The target was the iron-sulfur cluster assembly protein CyaY from Thioalkalivibrio sulfidiphilus.

Target sequence: MADISFSLHAEQTLESLLERMSEFDALADLDMDIIDGVLTLEFDDGGKLILNRQEAASQIWLASPEGPAHFGYDADRDAWLNDRTGESLTDTLNRVLSAGCGETIRL

Starting antibody Fv, numbered sequentially along each chain: VH: QVQLQQSGPRLVRPSQTLSLTCAISGDSITNQYVAWSWIRQSPSRGLEWLGRTYYMVEFWNEYAVSVKSRITVNPDTSRNQFTLQLNSVTPEDTALYYCARHNTEGKTEYIDYWGQGTLVTVSS VL: QSALTQPASVSGSPGQSITISCTGTSSDVRIIDYVTWYQQHPDKAPKVLLYYVNTRASGVSSRFSGSKSGNTASLTISGLQAEDQADYHCSSDLGNGGFVFGGGTKLTVL

Modelled complex:
Amino acid sequence: MADISFSLHAEQTLESLLERMSEFDALADLDMDIIDGVLTLEFDDGGKLILNRQEAASQIWLASPEGPAHFGYDADRDAWLNDRTGESLTDTLNRVLSAGCGETIRL
Amino acid sequence: QVQLQQSGPRLVRPSQTLSLTCAISGDSITNQYVAWSWIRQSPSRGLEWLGRTYYMVEFWNEYAVSVKSRITVNPDTSRNQFTLQLNSVTPEDTALYYCARHNTEGKTEYIDYWGQGTLVTVSS
Amino acid sequence: QSALTQPASVSGSPGQSITISCTGTSSDVRIIDYVTWYQQHPDKAPKVLLYYVNTRASGVSSRFSGSKSGNTASLTISGLQAEDQADYHCSSDLGNGGFVFGGGTKLTVL
């Protein structure tokens, strides 16, 4: 068994997030997809959320109405954490998605 | 080898729009590891970051709270340049204006290239 | 008020070491963790010296060093030389795409 590379781990994370987001009725009808390894979502009001991999930094980068955020993987917490605030990617997405669709989202 | 060349008028009347252009050579405005900023400098207030544009699948903007209601930064991919528009200027907007490249690749962002500077006077 | 405070001026003699401070004034104590220092000679654009508190930019002399303690970042210039006479600015990114500069410090070499 080989160790999981950053690229594979980040790709799996984005795929998992898309699947989990698709399980919510509030999100399922939105324009969301992964194209060329980039997860994009457009809210009804025109706001957008983009998750991309940044191989050189070994991070997942988010652009959203809250501004940019960069997440590195922390093995001890088994979570992608904001490199400035320590907030998890999941908690960040819950807040951004809830604000964007007007309903509580808990991934 | 990255160079930022500024252009635009040096005198602007109060209540008009200040408009400056920054042409980029040696790099692309769509480089995802950098952001493209406008910064100004005055004797009374020192250096002030005004705003920036950056590319992540599409262009995004961030603006300083102090000018947010009056500022627009527009990228132009066909000309590899970006512009500053600052509306409703007053004499307090008189400053030396710089465009700049922010390196965003690491944990901290910093300006690694500056334009030559354009002194803009706002006076009637 | 700026979120970063610098002394207006400092002075030193050739060969001395001097330190310029940059102190955070916001409740976000992590603003100091991301301090960058710029040198600006008269009529020139600023030039980066150090980023991430203590990492020297390419081509910058080892006479320039950075440190932090508590809510203060410091730039130290050892072996002071006449060409070190300039303005020095600290800055920090705010973590949301925004940036702030300190008020600047004029260094005079006597």

Every structure and binding outcome here was predicted by modelling rather than measured.

## Design 1: VH 32, 56 and 58

The first design combined VH glutamine 32 to serine, methionine 56 to leucine and glutamate 58 to aspartate, and its predicted binding was probably weaker than that of the starting parent. In CDR-H2, branched Leu56 lost methionine's packing against target Ile50 and Leu62. The shorter VH Asp58 kept the salt bridge to target Lys48 but no longer packed against it. Reduced reach may have been responsible, and the parent was retained.

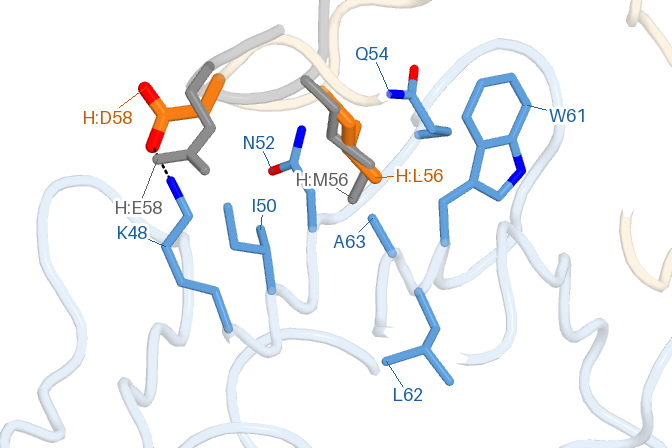
VH methionine 56 to leucine and glutamate 58 to aspartate near target Lys48, Ile50 and Trp61, with old side chains gray, new ones orange and target residues blue. In every panel, a dashed line is a polar contact in that particular model; the text follows the consensus of the predictions, so the two can differ.

## Design 2: VH 56 and 105, VL 96

When VH methionine 56 to phenylalanine, VH glutamate 105 to tryptophan and VL asparagine 96 to glycine were introduced, predicted binding improved greatly. VH Phe56 set an aromatic ring on the largely nonpolar patch that methionine had covered: target Ile50, Asn52, Trp61, Leu62 and Ala63. In CDR-H3, Trp105 reached target Ala57, Trp61 and His70, whereas glutamate had made no lasting contact. In CDR-L3, Gly96 formed a backbone hydrogen bond with target Glu66. No replacement could be credited alone, and all three passed into the new parent.

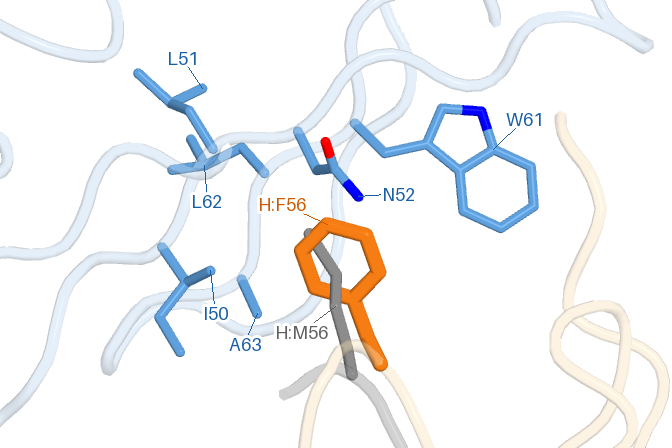
VH methionine 56 to phenylalanine among target Ile50, Asn52, Trp61, Leu62 and Ala63.

## Design 3: VL 34

VL tyrosine 34 to phenylalanine was computed to be slightly stabilizing for binding. This CDR-L1 ring still lay against target Arg84 and now also met Thr85, perhaps because losing the hydroxyl let it settle closer. The design became the parent.

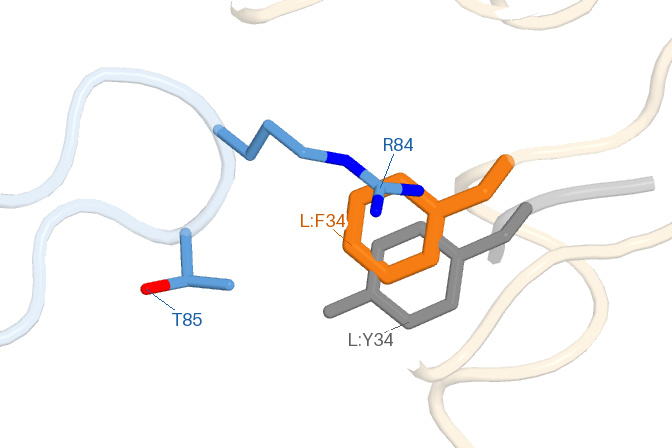
VL tyrosine 34 to phenylalanine beside target Arg84 and Thr85.

## Design 4: VH 29, 108 and 112, VL 99

For the design with VH isoleucine 29 to valine, threonine 108 to aspartate and aspartate 112 to glycine, plus VL phenylalanine 99 to threonine, predicted binding deteriorated. None of these positions steadily touched CyaY before or after, suggesting an indirect effect. Elsewhere, VL Gly96 lost its hydrogen bond to target Glu66, though other contacts formed. The parent was kept.

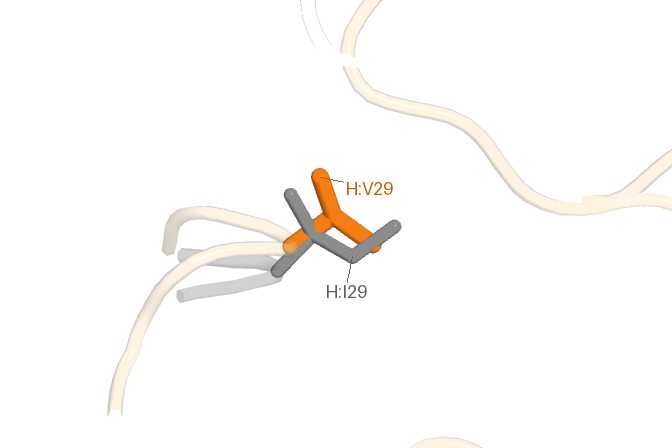
VH isoleucine 29 to valine, with no target residue near enough to draw.

## Design 5: VL 96

VL glycine 96 to proline lowered predicted affinity and was discarded. Proline rested against target Glu66 without glycine's backbone hydrogen bond. Its ring lacks an amide hydrogen and restricts the backbone, which may have suited this loop poorly.

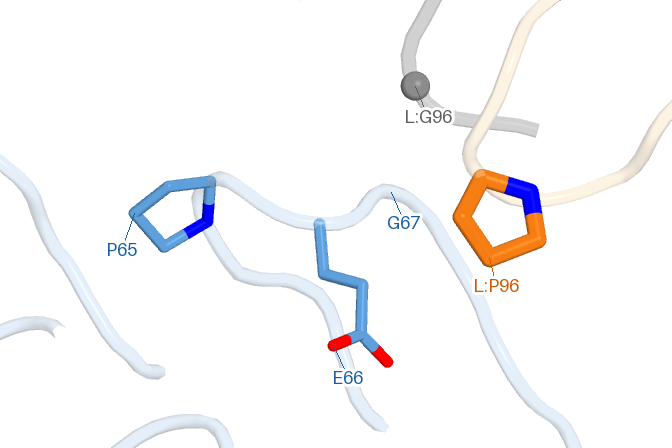
VL glycine 96 to proline beside target Pro65, Glu66 and Gly67.

## Design 6: VH 59 and 102, VL 98 and 99

This design joined VH phenylalanine 59 to tryptophan and histidine 102 to glutamine with VL glycine 98 to arginine and phenylalanine 99 to threonine, and its modelled binding was stronger than the parent's. Neither the old nor the new residues held a steady contact with CyaY. The gain may have come through their neighbours, since VH Glu109 formed a salt bridge with target Arg84 and VH Glu58 gained packing against target Lys48, although CDR-L3 lost hydrogen bonds. All four replacements were carried forward.

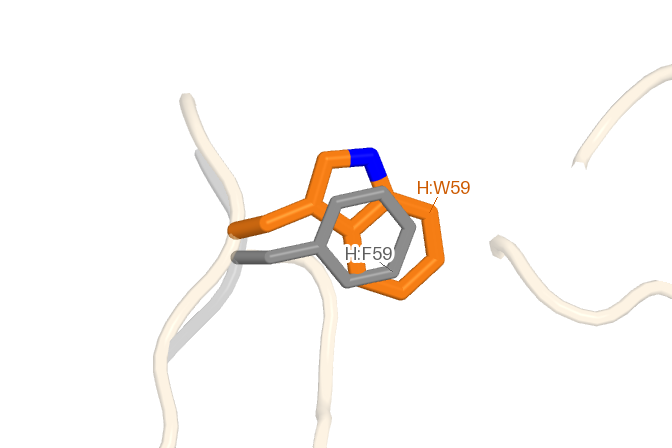
VH phenylalanine 59 to tryptophan, with no target residue within drawing range.

## Design 7: VH 107

With VH lysine 107 to leucine introduced, predicted binding weakened, and the parent stood. Lysine had only grazed target Asp83 and Arg84. Leucine made a backbone hydrogen bond to that arginine, but the VH Glu109 salt bridge to it disappeared, which may have cost more.

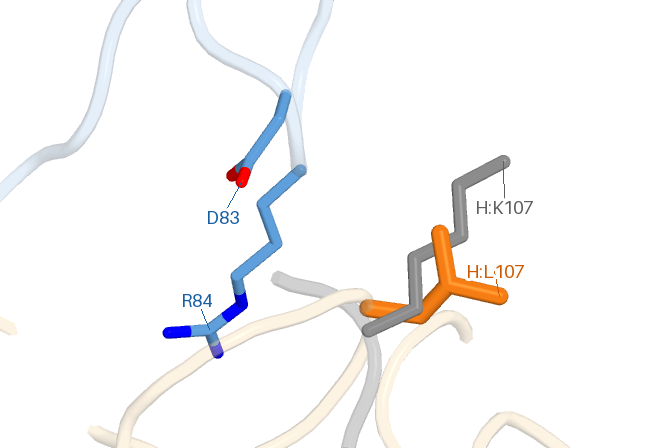
VH lysine 107 to leucine near target Asp83 and Arg84.

## Design 8: VH 58, 60 and 102

VH glutamate 58 to glutamine, tryptophan 60 to phenylalanine and glutamine 102 to histidine were together predicted to be strongly destabilizing for binding. Neutral VH Gln58 kept its packing but could not form the salt bridge with target Lys48. The smaller VH Phe60 held target Ile50 and Ala63 while losing Lys48 and Ser64. A looser hold on that lysine plausibly contributed, and the set was dropped.

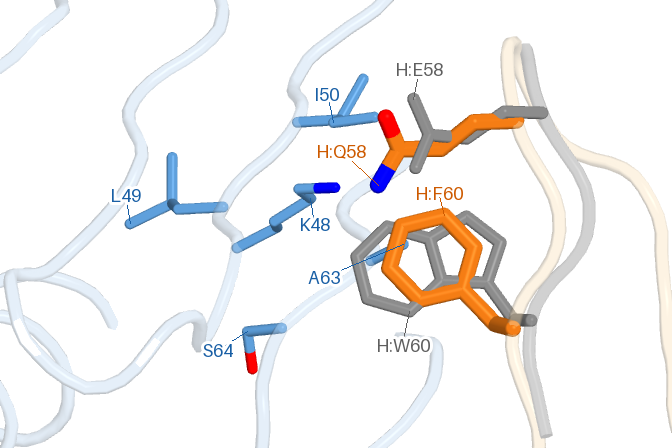
VH tryptophan 60 to phenylalanine and glutamate 58 to glutamine near target Lys48, Ile50, Ala63 and Ser64.

## Design 9: VL 96

For VL glycine 96 to tyrosine, predicted binding remained about the same, and the parent was retained. Glycine by now only skirted target Pro65, Glu66 and Gly67, while tyrosine leaned on target Thr85. The position apparently tolerated bulk without profiting from it.

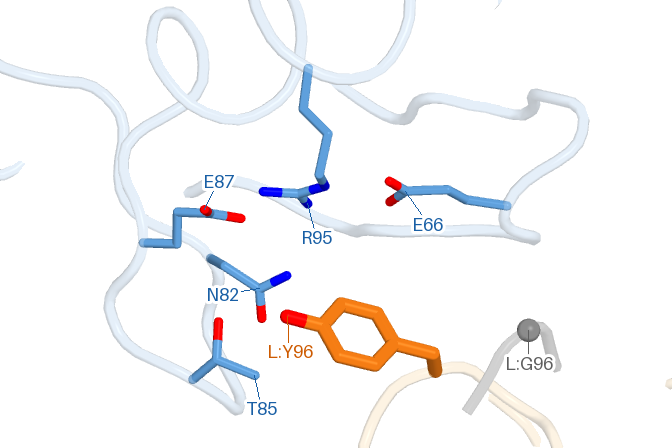
VL glycine 96 to tyrosine near target Glu66 and Thr85, with the parent overlaid on the new pose.

## Design 10: VH 106, VL 34 and 52

VH glycine 106 to tyrosine, with VL phenylalanine 34 to glutamate and tyrosine 52 to aspartate, reduced computed affinity. VL Glu34 lay against target Arg84 without forming a salt bridge, and the other two positions lost their marginal contacts. VH Trp105 also parted from target Gln59, Trp61 and His70, suggesting a disturbed CDR-H3. None of the replacements was kept.

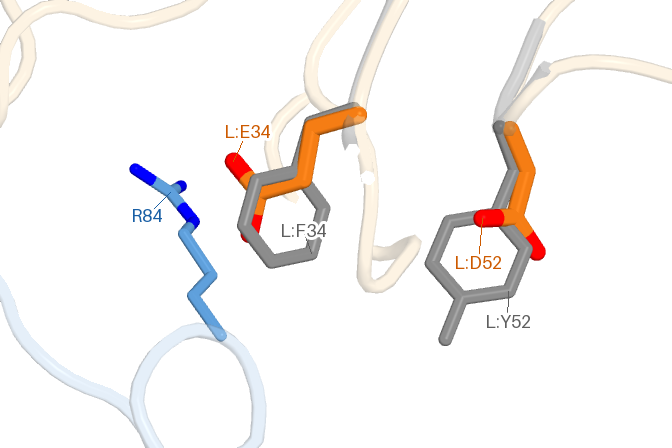
VL phenylalanine 34 to glutamate and tyrosine 52 to aspartate near target Arg84, with the parent overlaid on the new pose.

## Design 11: VH 60 and 105, VL 34

Here VH tryptophan 60 to phenylalanine, VH tryptophan 105 to leucine and VL phenylalanine 34 to tyrosine were assessed, and predicted binding was far weaker than the parent's. VH Phe60 again lost target Lys48 and Ser64, while VH Leu105 retained only target Trp61. The replacement shared with Design 8 cast suspicion on VH 60 without isolating it. The parent stayed.

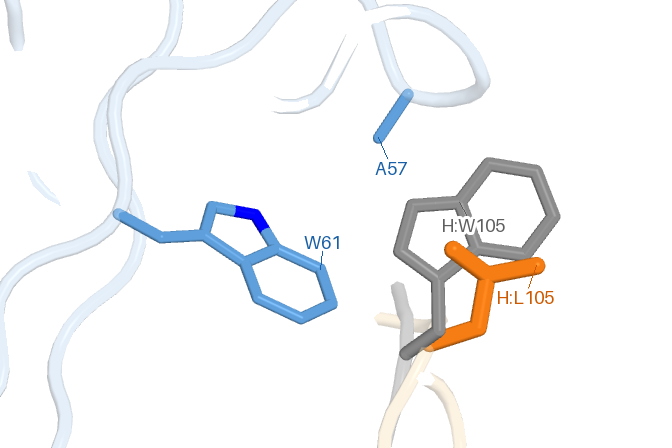
VH tryptophan 105 to leucine near target Ala57 and Trp61, with the parent overlaid on the new pose.

## Design 12: VH 60

When VH tryptophan 60 to valine was introduced alone, modelled binding weakened greatly. The indole had spanned target Lys48, Ile50, Ala63 and Ser64, whereas valine made no lasting contact. Hydrophobicity without reach appeared insufficient, and tryptophan was kept.

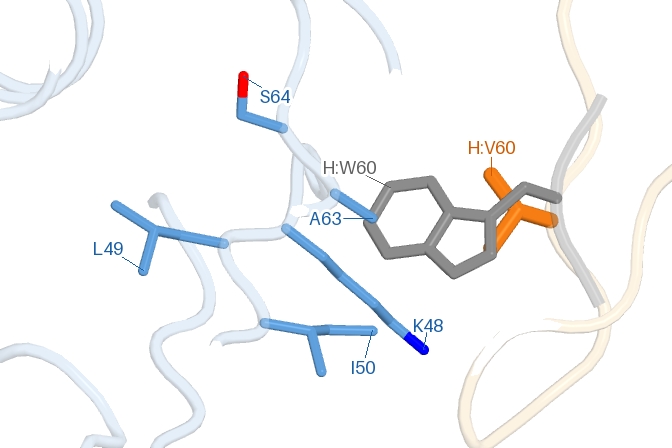
VH tryptophan 60 to valine near target Lys48, Ile50, Ala63 and Ser64.

## Design 13: VH 105

VH tryptophan 105 to glycine was predicted to be roughly neutral for binding. Packing against target Ala57, Trp61 and His70 was lost, along with a hydrogen bond to Gln59. New backbone hydrogen bonds, from VH Thr104 to target His70 and from VH Gly106 to target Asp83, may have compensated. The parent was unchanged.

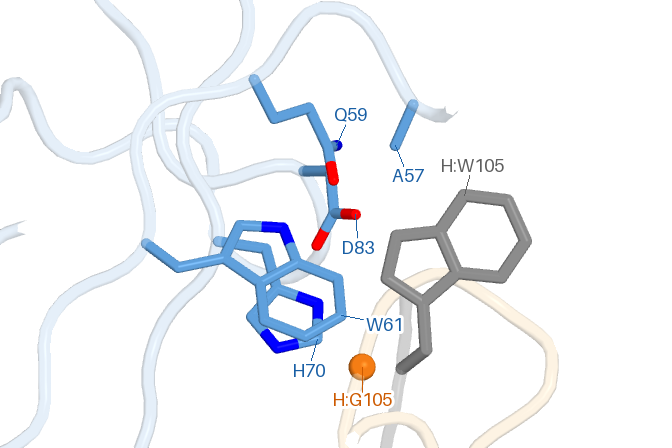
VH tryptophan 105 to glycine near target Ala57, Gln59, Trp61, His70 and Asp83.

## Design 14: VH 32 and 54, VL 96

For VH glutamine 32 to phenylalanine, VH tyrosine 54 to methionine and VL glycine 96 to asparagine, predicted binding deteriorated sharply. VH Tyr54 had rested on target Pro68, but the new complex could not be modelled reliably, so contacts offered no explanation. The set was rejected.

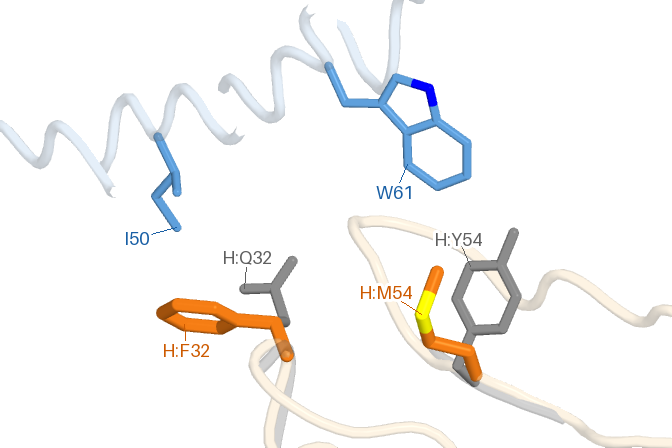
VH tyrosine 54 to methionine and glutamine 32 to phenylalanine near target Ile50 and Trp61, with the parent overlaid on the new pose.

## The resulting binder

Design 6, which inherited the replacements of Designs 2 and 3, was the best overall, with a confidently modelled interface and far stronger predicted binding than the start.

Final sequence: VH: QVQLQQSGPRLVRPSQTLSLTCAISGDSITNQYVAWSWIRQSPSRGLEWLGRTYYFVEWWNEYAVSVKSRITVNPDTSRNQFTLQLNSVTPEDTALYYCARQNTWGKTEYIDYWGQGTLVTVSS VL: QSALTQPASVSGSPGQSITISCTGTSSDVRIIDFVTWYQQHPDKAPKVLLYYVNTRASGVSSRFSGSKSGNTASLTISGLQAEDQADYHCSSDLGGGRTVFGGGTKLTVL

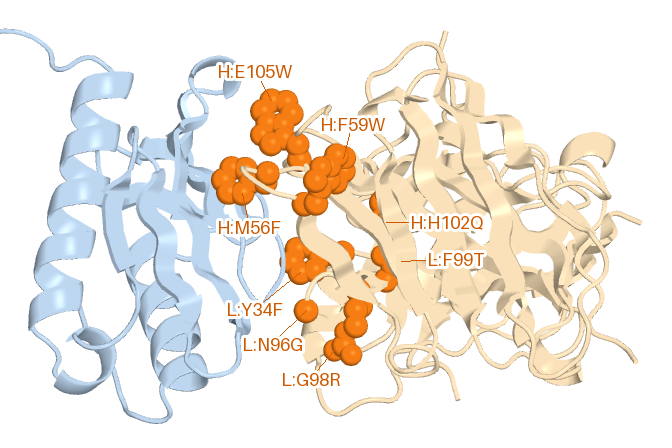
The final complex, with CyaY pale blue, the binder pale orange and side chains that differ from the start as orange spheres.

The predictions favored a CDR-H2 that covered the target's strands with large side chains. The clearest requirement was tryptophan at VH 60, over target Lys48, Ile50, Ala63 and Ser64. Combined replacements also supported, less directly, phenylalanine at VH 56 near target Trp61, glutamate at VH 58 paired with target Lys48, and tyrosine at VH 54 on target Pro68. On a target loop, Arg84 was held by salt bridges from VH Glu109 and VL Asp93 and by VL Phe34, which was slightly preferred to tyrosine. Other positions were more permissive, as VH 105 accepted glycine and VL 96 accepted tyrosine.

The predictions disfavored a smaller residue at VH 60, proline at VL 96 and leucine at VH 107. With less certainty, they also argued against shortening or neutralizing VH Glu58 and against adding acids at VL 34 and 52.